The target is ATP-dependent dethiobiotin synthetase BioD from Actinomycetota: MVTGTDTGVGKTITTAAVASVLPDAVVYKPVQAGTEDGLGDADVVARLAGVPTHEGIRLPDPMAPVAAARRVGVALPPVREHVEFVAALAAQHDHVLVEGAGGLLVELDDEGHTLRDLARLLGAPVIVVCRSGLGTLNHTALTREALRGLPEAGLVIGSWPDAPTEIDESNRAHLEPLLGAVPADAARLDTARFRAAAPTWLPALRARATSAER

The starting binder was a 126-residue nanobody, numbered sequentially rather than by an antibody scheme: QVQLQESGGGLVQAGGSLRLSCAASERISSLYVAGWFRQGPGKEREFAAAILLFSDRTYYADSVKGRFTISRDNDKNTVYLQMNSLKPDDTAVYYCAATRYVSFSYIGEEDYYDYWGQGTQVTVSS

A model of the two together, with the target as the first chain:
Amino acid sequence: MVTGTDTGVGKTITTAAVASVLPDAVVYKPVQAGTEDGLGDADVVARLAGVPTHEGIRLPDPMAPVAAARRVGVALPPVREHVEFVAALAAQHDHVLVEGAGGLLVELDDEGHTLRDLARLLGAPVIVVCRSGLGTLNHTALTREALRGLPEAGLVIGSWPDAPTEIDESNRAHLEPLLGAVPADAARLDTARFRAAAPTWLPALRARATSAER
Amino acid sequence: QVQLQESGGGLVQAGGSLRLSCAASERISSLYVAGWFRQGPGKEREFAAAILLFSDRTYYADSVKGRFTISRDNDKNTVYLQMNSLKPDDTAVYYCAATRYVSFSYIGEEDYYDYWGQGTQVTVSS
Repeated sequence: MVTGTDTGVGKTITTAAVASVLPDAVVYKPVQAGTEDGLGDADVVARLAGVPTHEGIRLPDPMAPVAAARRVGVALPPVREHVEFVAALAAQHDHVLVEGAGGLLVELDDEGHTLRDLARLLGAPVIVVCRSGLGTLNHTALTREALRGLPEAGLVIGSWPDAPTEIDESNRAHLEPLLGAVPADAARLDTARFRAAAPTWLPALRARATSAER
Repeated sequence: QVQLQESGGGLVQAGGSLRLSCAASERISSLYVAGWFRQGPGKEREFAAAILLFSDRTYYADSVKGRFTISRDNDKNTVYLQMNSLKPDDTAVYYCAATRYVSFSYIGEEDYYDYWGQGTQVTVSS
């Protein structure tokens, strides 16, 4: 499972990078709230990583899923339906990645179930995507506190700047356990180059993929 | 290469019933969504019904809700459309469609579906 400490931390590009490192990966986006140029996050992952992607419900407004669904008068799929679909994907693929909508505690259905509840029901390890800039240590600590009692896969810096500041370097040194960092310009690469480069961005994840299936 | 074959069409009087079948050449467990579209005389093809093949959740166009029921039998690789209380307006060529992609928001759209049958004629006489 891939979640972020905030919006815009590089969750989608990180999902694409993880999918490129893992053999036989598929990506599922349970809820897409809003789009950019008619594209959702699953479309971005498919272009970058060249893996199969699936999207649950798409909502037109870029806001909390419950609020966006209410505005258009649609029911959100219950969390159990996401569990059933992930199980169907797992029968066909060695690795299933679920990309969250917003943060860990964002509600995904009309009964108040969150991405955290989905992770618990799946028994899925959680990757936390964070920024390198000011405030990240606090936001990352808050997200990890909410993850207590669940499997944590580790941290990823979702957008590592080409010219990092002293703040960026200091924060990176304090973010543990760090799986790696995705370059800020990674989305500019074509599929072939993105896939070839992704293992160099996520060395800790590559090591885990070689020794065990997780 | 999934191939879809519809059957069960024909002529029926208004108020009558028909059951359409759609047989797939591969196990339908490798598909995630199946649906039915229809094209009446002089009309554009429109969505009628769909089913999620992993959960049995169903979707219906407003014009058929309460009268049509979509179902599946994975052992037979078959999707069904039970059509009850048929009206002359239900006269159309009925198409089976399926996809290996999930996108719940696009279930009613033709471009969402990857595989199509050749269609079966349903004619409802007054």

The site combined a largely extended stretch of the target, T53 to R58, with loop residue P77 and a helix bearing E81, E84, F85, A88, L89 and Q92. The binder's CDR3 ran along the extended stretch, while CDR1 and CDR2 faced the helix. All structures and binding effects described here were computed, not measured.

## Trial 1: Y101E and F104R

Y101E and F104R, both in CDR3, were predicted to render the binder far less potent at binding than the starting design. Y101 had rested against target H54, and F104 against target G56 and P77. The variant could not be placed reliably, but charged side chains probably made poor substitutes for one or both rings.

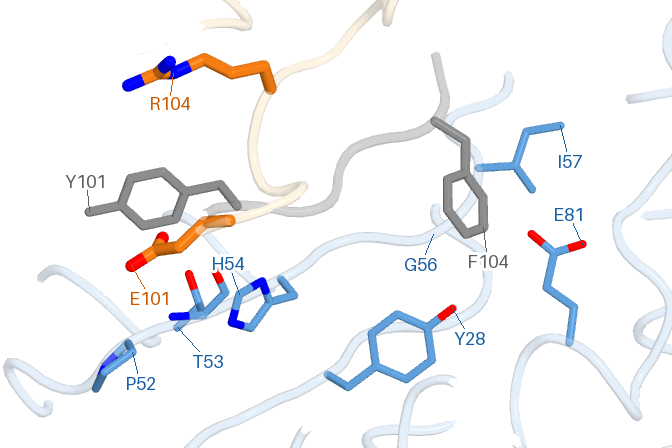
Y101E and F104R overlaid on the earlier pose near target H54 and G56, with old side chains gray, new ones orange and target residues blue. In every panel, a dashed line is a polar contact in that particular model; only those that persist from model to model count as bonds in the text.

## Trial 2: S103D and S105D

The binder with S103D and S105D in CDR3 fell far short of the running best in predicted binding. S103 had hydrogen-bonded to target E55, and S105 to the backbone of target R58. No dependable complex emerged, possibly because the added carboxylates were repelled by E55.

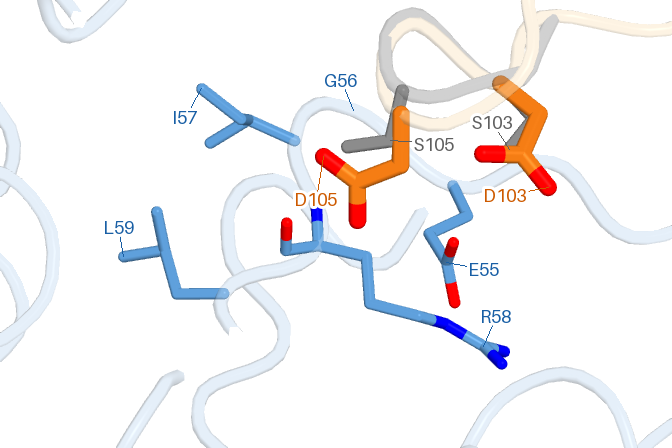
S103D and S105D overlaid on the earlier pose beside target E55 and R58.

## Trial 3: S55G and F104Y

Put simply, S55G in CDR2 and F104Y in CDR3 left the modelled binder sticking about as tightly as before. S55 had only grazed the target helix, so glycine had little to lose. Y104 kept the old contacts, reached target I57 and hydrogen-bonded to target E81, without a net benefit for the pair. Neither mutation was kept.

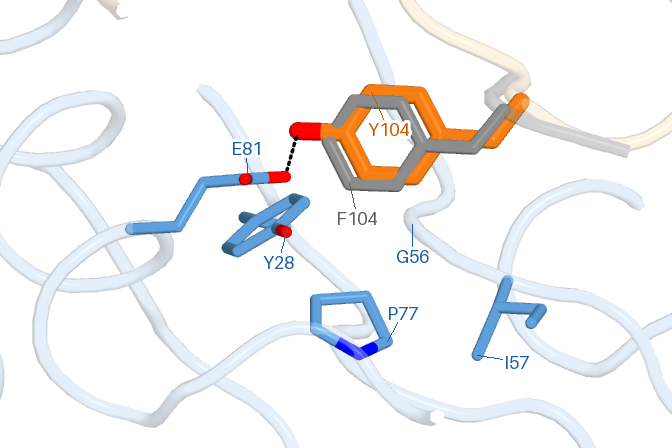
F104Y among target G56, I57, P77 and E81.

## Trial 4: Y32H and F54Y

Y32H in CDR1 and F54Y in CDR2 versus the running best: far weaker predicted binding. Binder Y32 had covered target H54, F85, A88 and L89, while binder F54 lay against target E84, F85 and A88. The variant's position was uncertain. More polar rings may have suited this largely hydrophobic patch poorly, though neither mutation was tested alone.

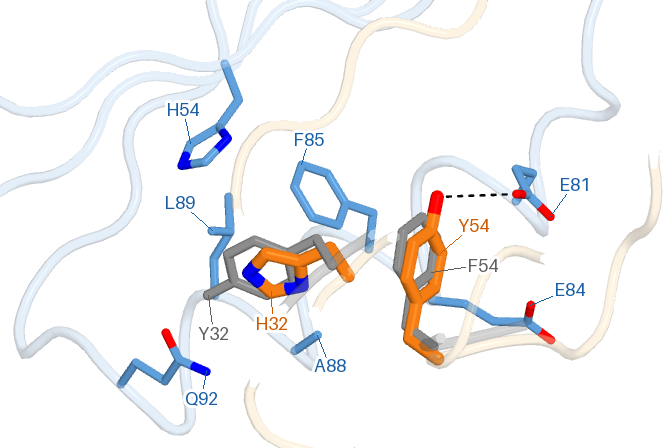
Y32H and F54Y near target H54, E84, F85 and L89.

## Trial 5: Y32F and R57N

Y32F in CDR1 and R57N in CDR2 scarcely altered the computed affinity and were not carried forward. F32 still met target H54, F85 and L89, exchanging A88 for Q92, which suggested that the tyrosine hydroxyl was dispensable. Binder N57 replaced the arginine's salt bridge to target E81 with a hydrogen bond.

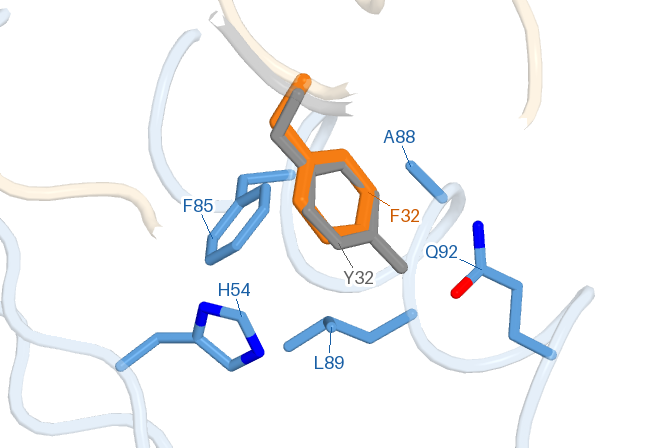
Y32F beside target H54, F85, L89 and Q92.

## Trial 6: Y32G and V102F

Y32G in CDR1 and V102F in CDR3 made predicted binding far worse. Both original residues had touched target F85, and V102 had also made backbone hydrogen bonds with target H54 and E55. The variant had no convincing placement, so a larger residue at 102 apparently could not make up for the missing ring at 32.

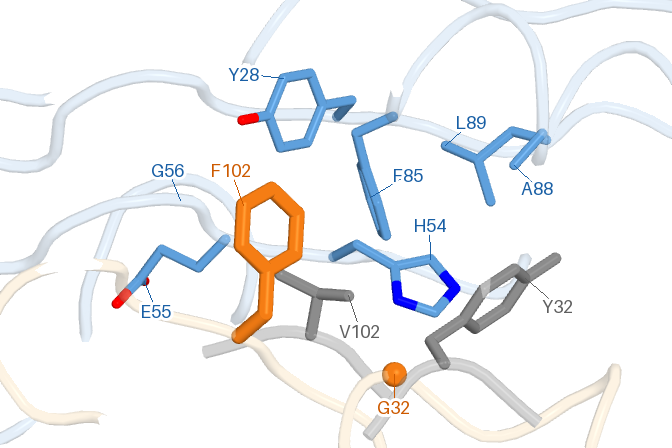
Y32G and V102F around target H54, E55 and F85.

## Trial 7: Y106R and G108P

Y106R and G108P in CDR3 were predicted to render the binder more potent at binding, and this variant became the running best. Y106 had leaned on and hydrogen-bonded to target R58, whereas R106 made no lasting contact. Neither glycine nor proline at 108 engaged the target steadily. The contacts at these positions did not explain the gain, although proline may have stiffened the loop.

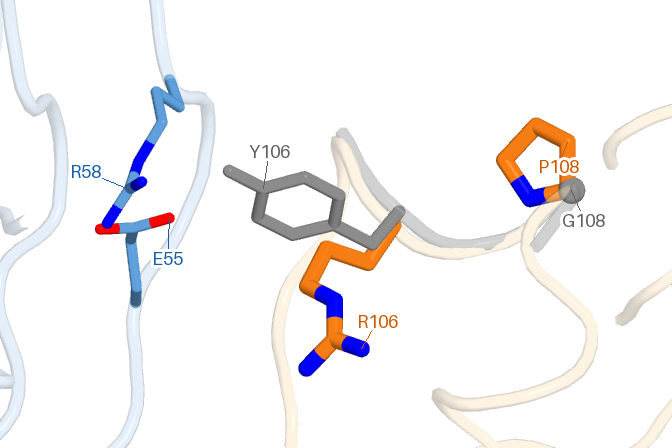
Y106R and G108P with target E55 and R58.

## Trial 8: S29K and F104Y

The binder with S29K in CDR1 and F104Y in CDR3 roughly matched the running best in predicted binding and was set aside. K29 lost the serine's backbone hydrogen bond to target Q92, and binder V102 lost its packing against target H54. Meanwhile, target E81 gained a hydrogen bond from Y104 and regained its salt bridge with binder R57. These changes may have cancelled out.

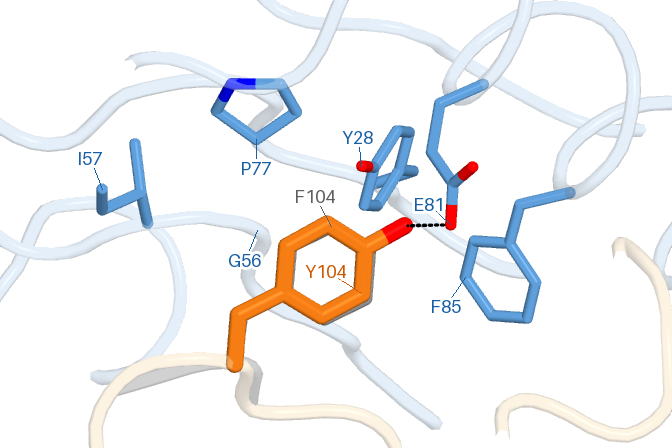
F104Y near target G56, P77 and E81.

## Trial 9: Y101S and V102F

In short, Y101S and V102F in CDR3 made the modelled binder stick less tightly. Y101 had by now only skimmed target T53 and H54, and S101 made no stable contact. F102 still touched target F85 but lacked valine's backbone hydrogen bonds to target H54 and E55. Its bulk may have pushed the loop off the strand.

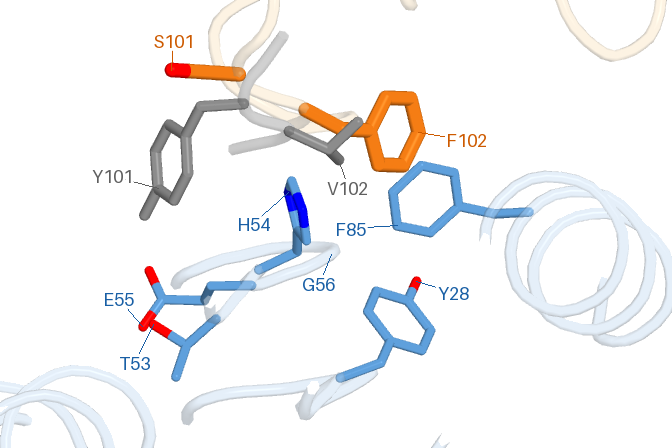
Y101S and V102F by target T53, H54, E55 and F85.

## Trial 10: Y101T and V102K

Y101T and V102K in CDR3 versus the running best: much weaker computed binding. Y101 had made only light contact, but V102 had nestled against target H54 and F85. With no trustworthy complex to inspect, one plausible cause was the cost of putting a long, charged lysine in that space.

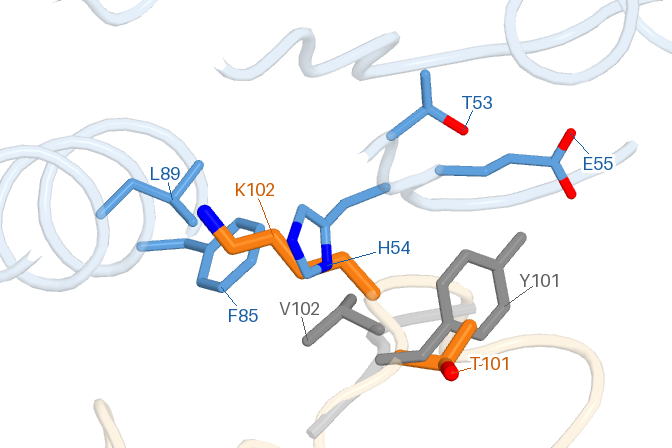
Y101T and V102K overlaid on the earlier pose near target H54 and F85.

## Trial 11: S29N and S105H

S29N in CDR1 and S105H in CDR3 decreased the predicted affinity. N29 lost the backbone hydrogen bond to target Q92. H105 still lay against target R58 but no longer bonded to its backbone, a job perhaps better suited to serine's small hydroxyl. Binder V102 also lost its packing with target H54.

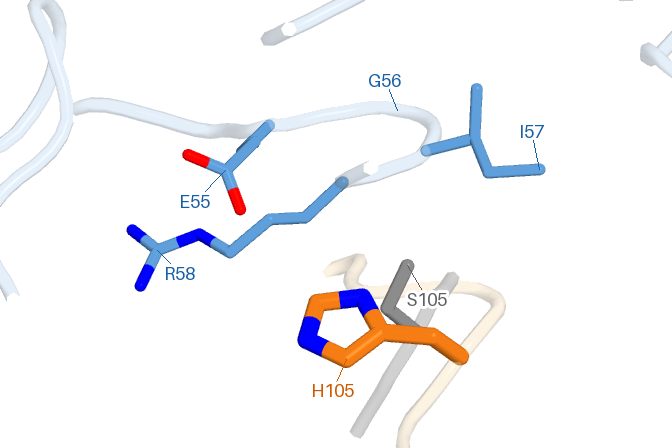
S105H alongside target E55 to R58.

## Trial 12: Y101Q and F104H

Y101Q and F104H in CDR3 made the nanobody bind far worse in the prediction. Y101 had been peripheral, whereas F104 had contacted target G56, P77 and E81. The new contacts could not be established, but histidine may have been too polar for the surface around G56 and P77.

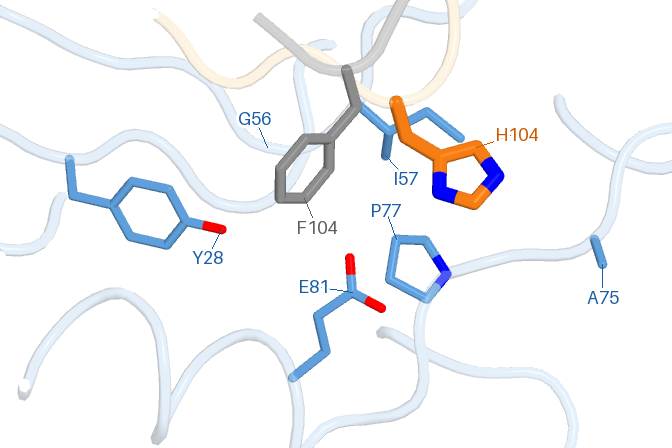
F104H with target G56, P77 and E81.

## Trial 13: R57L and Y101F

R57L in CDR2 and Y101F in CDR3 were predicted to leave the binder far less potent at binding. Binder R57 had lain against target E81, to which leucine could offer neither charge nor a hydrogen bond. The complex was too uncertain to confirm that explanation, and losing the hydroxyl at 101 may also have mattered.

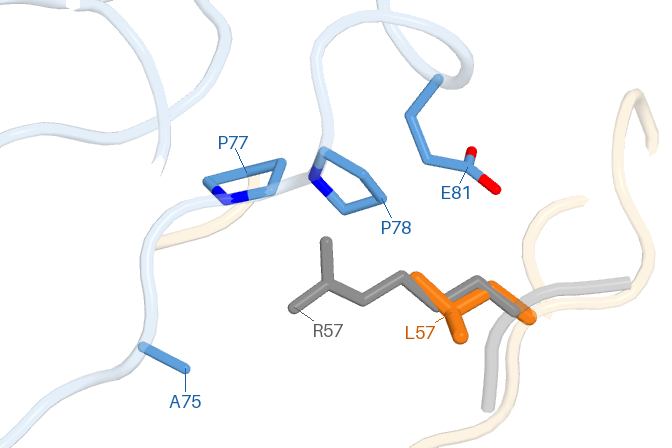
R57L near target P77, P78 and E81.

## Trial 14: Y101H and F104M

The binder with Y101H and F104M in CDR3 was predicted to outbind the running best, and replaced it. Where tyrosine had only brushed the target strand, H101 hydrogen-bonded to the backbone of T53. M104 retained the contacts with target G56 and P77 and added a backbone hydrogen bond to target E55. A flexible, nonpolar side chain may have let the backbones pair more closely, though the credit belonged to both mutations together.

Elsewhere, binder S55 and R57 engaged target E81 through packing and a salt bridge, respectively. Binder S29 lost its bond to target Q92, and binder F54 its contact with target A88.

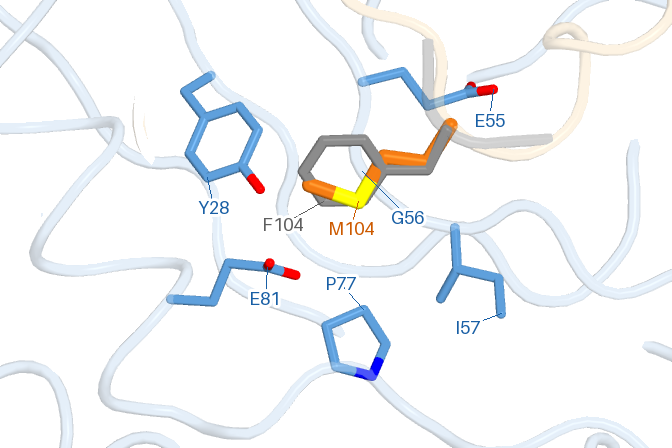
F104M beside target E55, G56 and P77.

## Trial 15: Y32G and V102W

Put simply, Y32G in CDR1 and V102W in CDR3 made the modelled binder stick far less tightly. Y32 and V102 had shared target H54 and F85, and no credible arrangement was found without them. As in trial 6, removing one side chain while enlarging the other probably spoiled the fit.

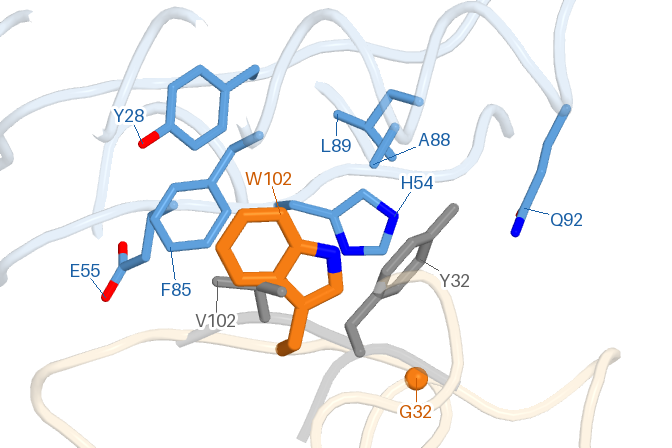
Y32G and V102W around target H54, F85 and L89.

## Trial 16: S55L and R57S

S55L and R57S in CDR2 versus the running best: far weaker predicted binding. Target E81 had received a hydrogen bond from binder S55 and a salt bridge from binder R57. The variant's placement was unresolved, but leucine lacked the hydroxyl and serine the charge, probably leaving E81 poorly partnered.

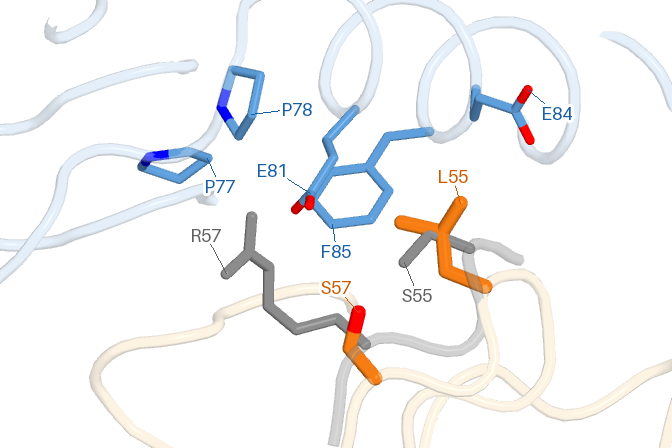
S55L and R57S near target E81 and E84.

## Trial 17: S55W and S105E

S55W in CDR2 and S105E in CDR3 sharply decreased the computed affinity. The serines had hydrogen-bonded to target E81 and the backbone of target R58, respectively. No reliable structure resulted. Tryptophan may have crowded the helix, and glutamate could not donate a hydrogen bond as serine could.

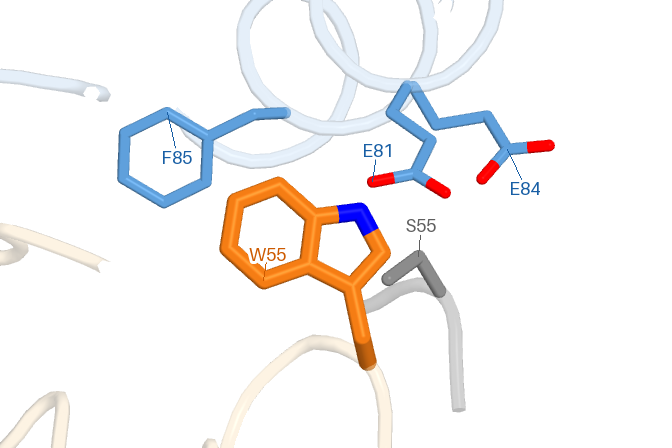
S55W beside target E81, E84 and F85.

## The best design and what the target favored

The best design came from trial 14 and carried Y101H, F104M, Y106R and G108P: QVQLQESGGGLVQAGGSLRLSCAASERISSLYVAGWFRQGPGKEREFAAAILLFSDRTYYADSVKGRFTISRDNDKNTVYLQMNSLKPDDTAVYYCAATRHVSMSRIPEEDYYDYWGQGTQVTVSS

It was predicted to bind far better than the starting design, with moderate confidence in its interface.

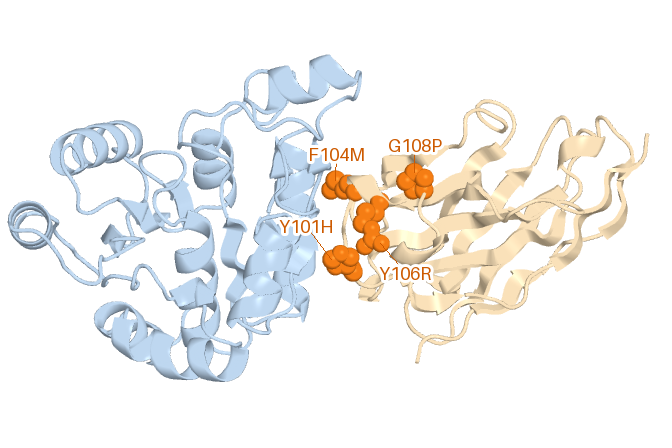
The final complex, with the target pale blue, the binder pale orange and side chains that differ from the start as orange spheres.

The predictions favored a CDR3 that paired its backbone with target E55 and G56. The best arrangement had a hydrogen-bonding histidine at binder position 101, compact valine at 102, small serines at 103 and 105, and flexible, nonpolar methionine at 104. R106 and P108 helped as a pair without steady target contact. On the helix, the predictions favored hydrophobic aromatic rings at binder positions 32 and 54 around target F85, and polar partners for target E81, such as binder S55 and R57.

Variants fared poorly when they removed the ring at 32, put bulk or charge at 102, placed acids at 103 or 105, used arginine or histidine at 104, or introduced larger hydrophobic residues at 55 or leucine at 57. Because every trial combined two mutations, these preferences for individual positions remained inferences.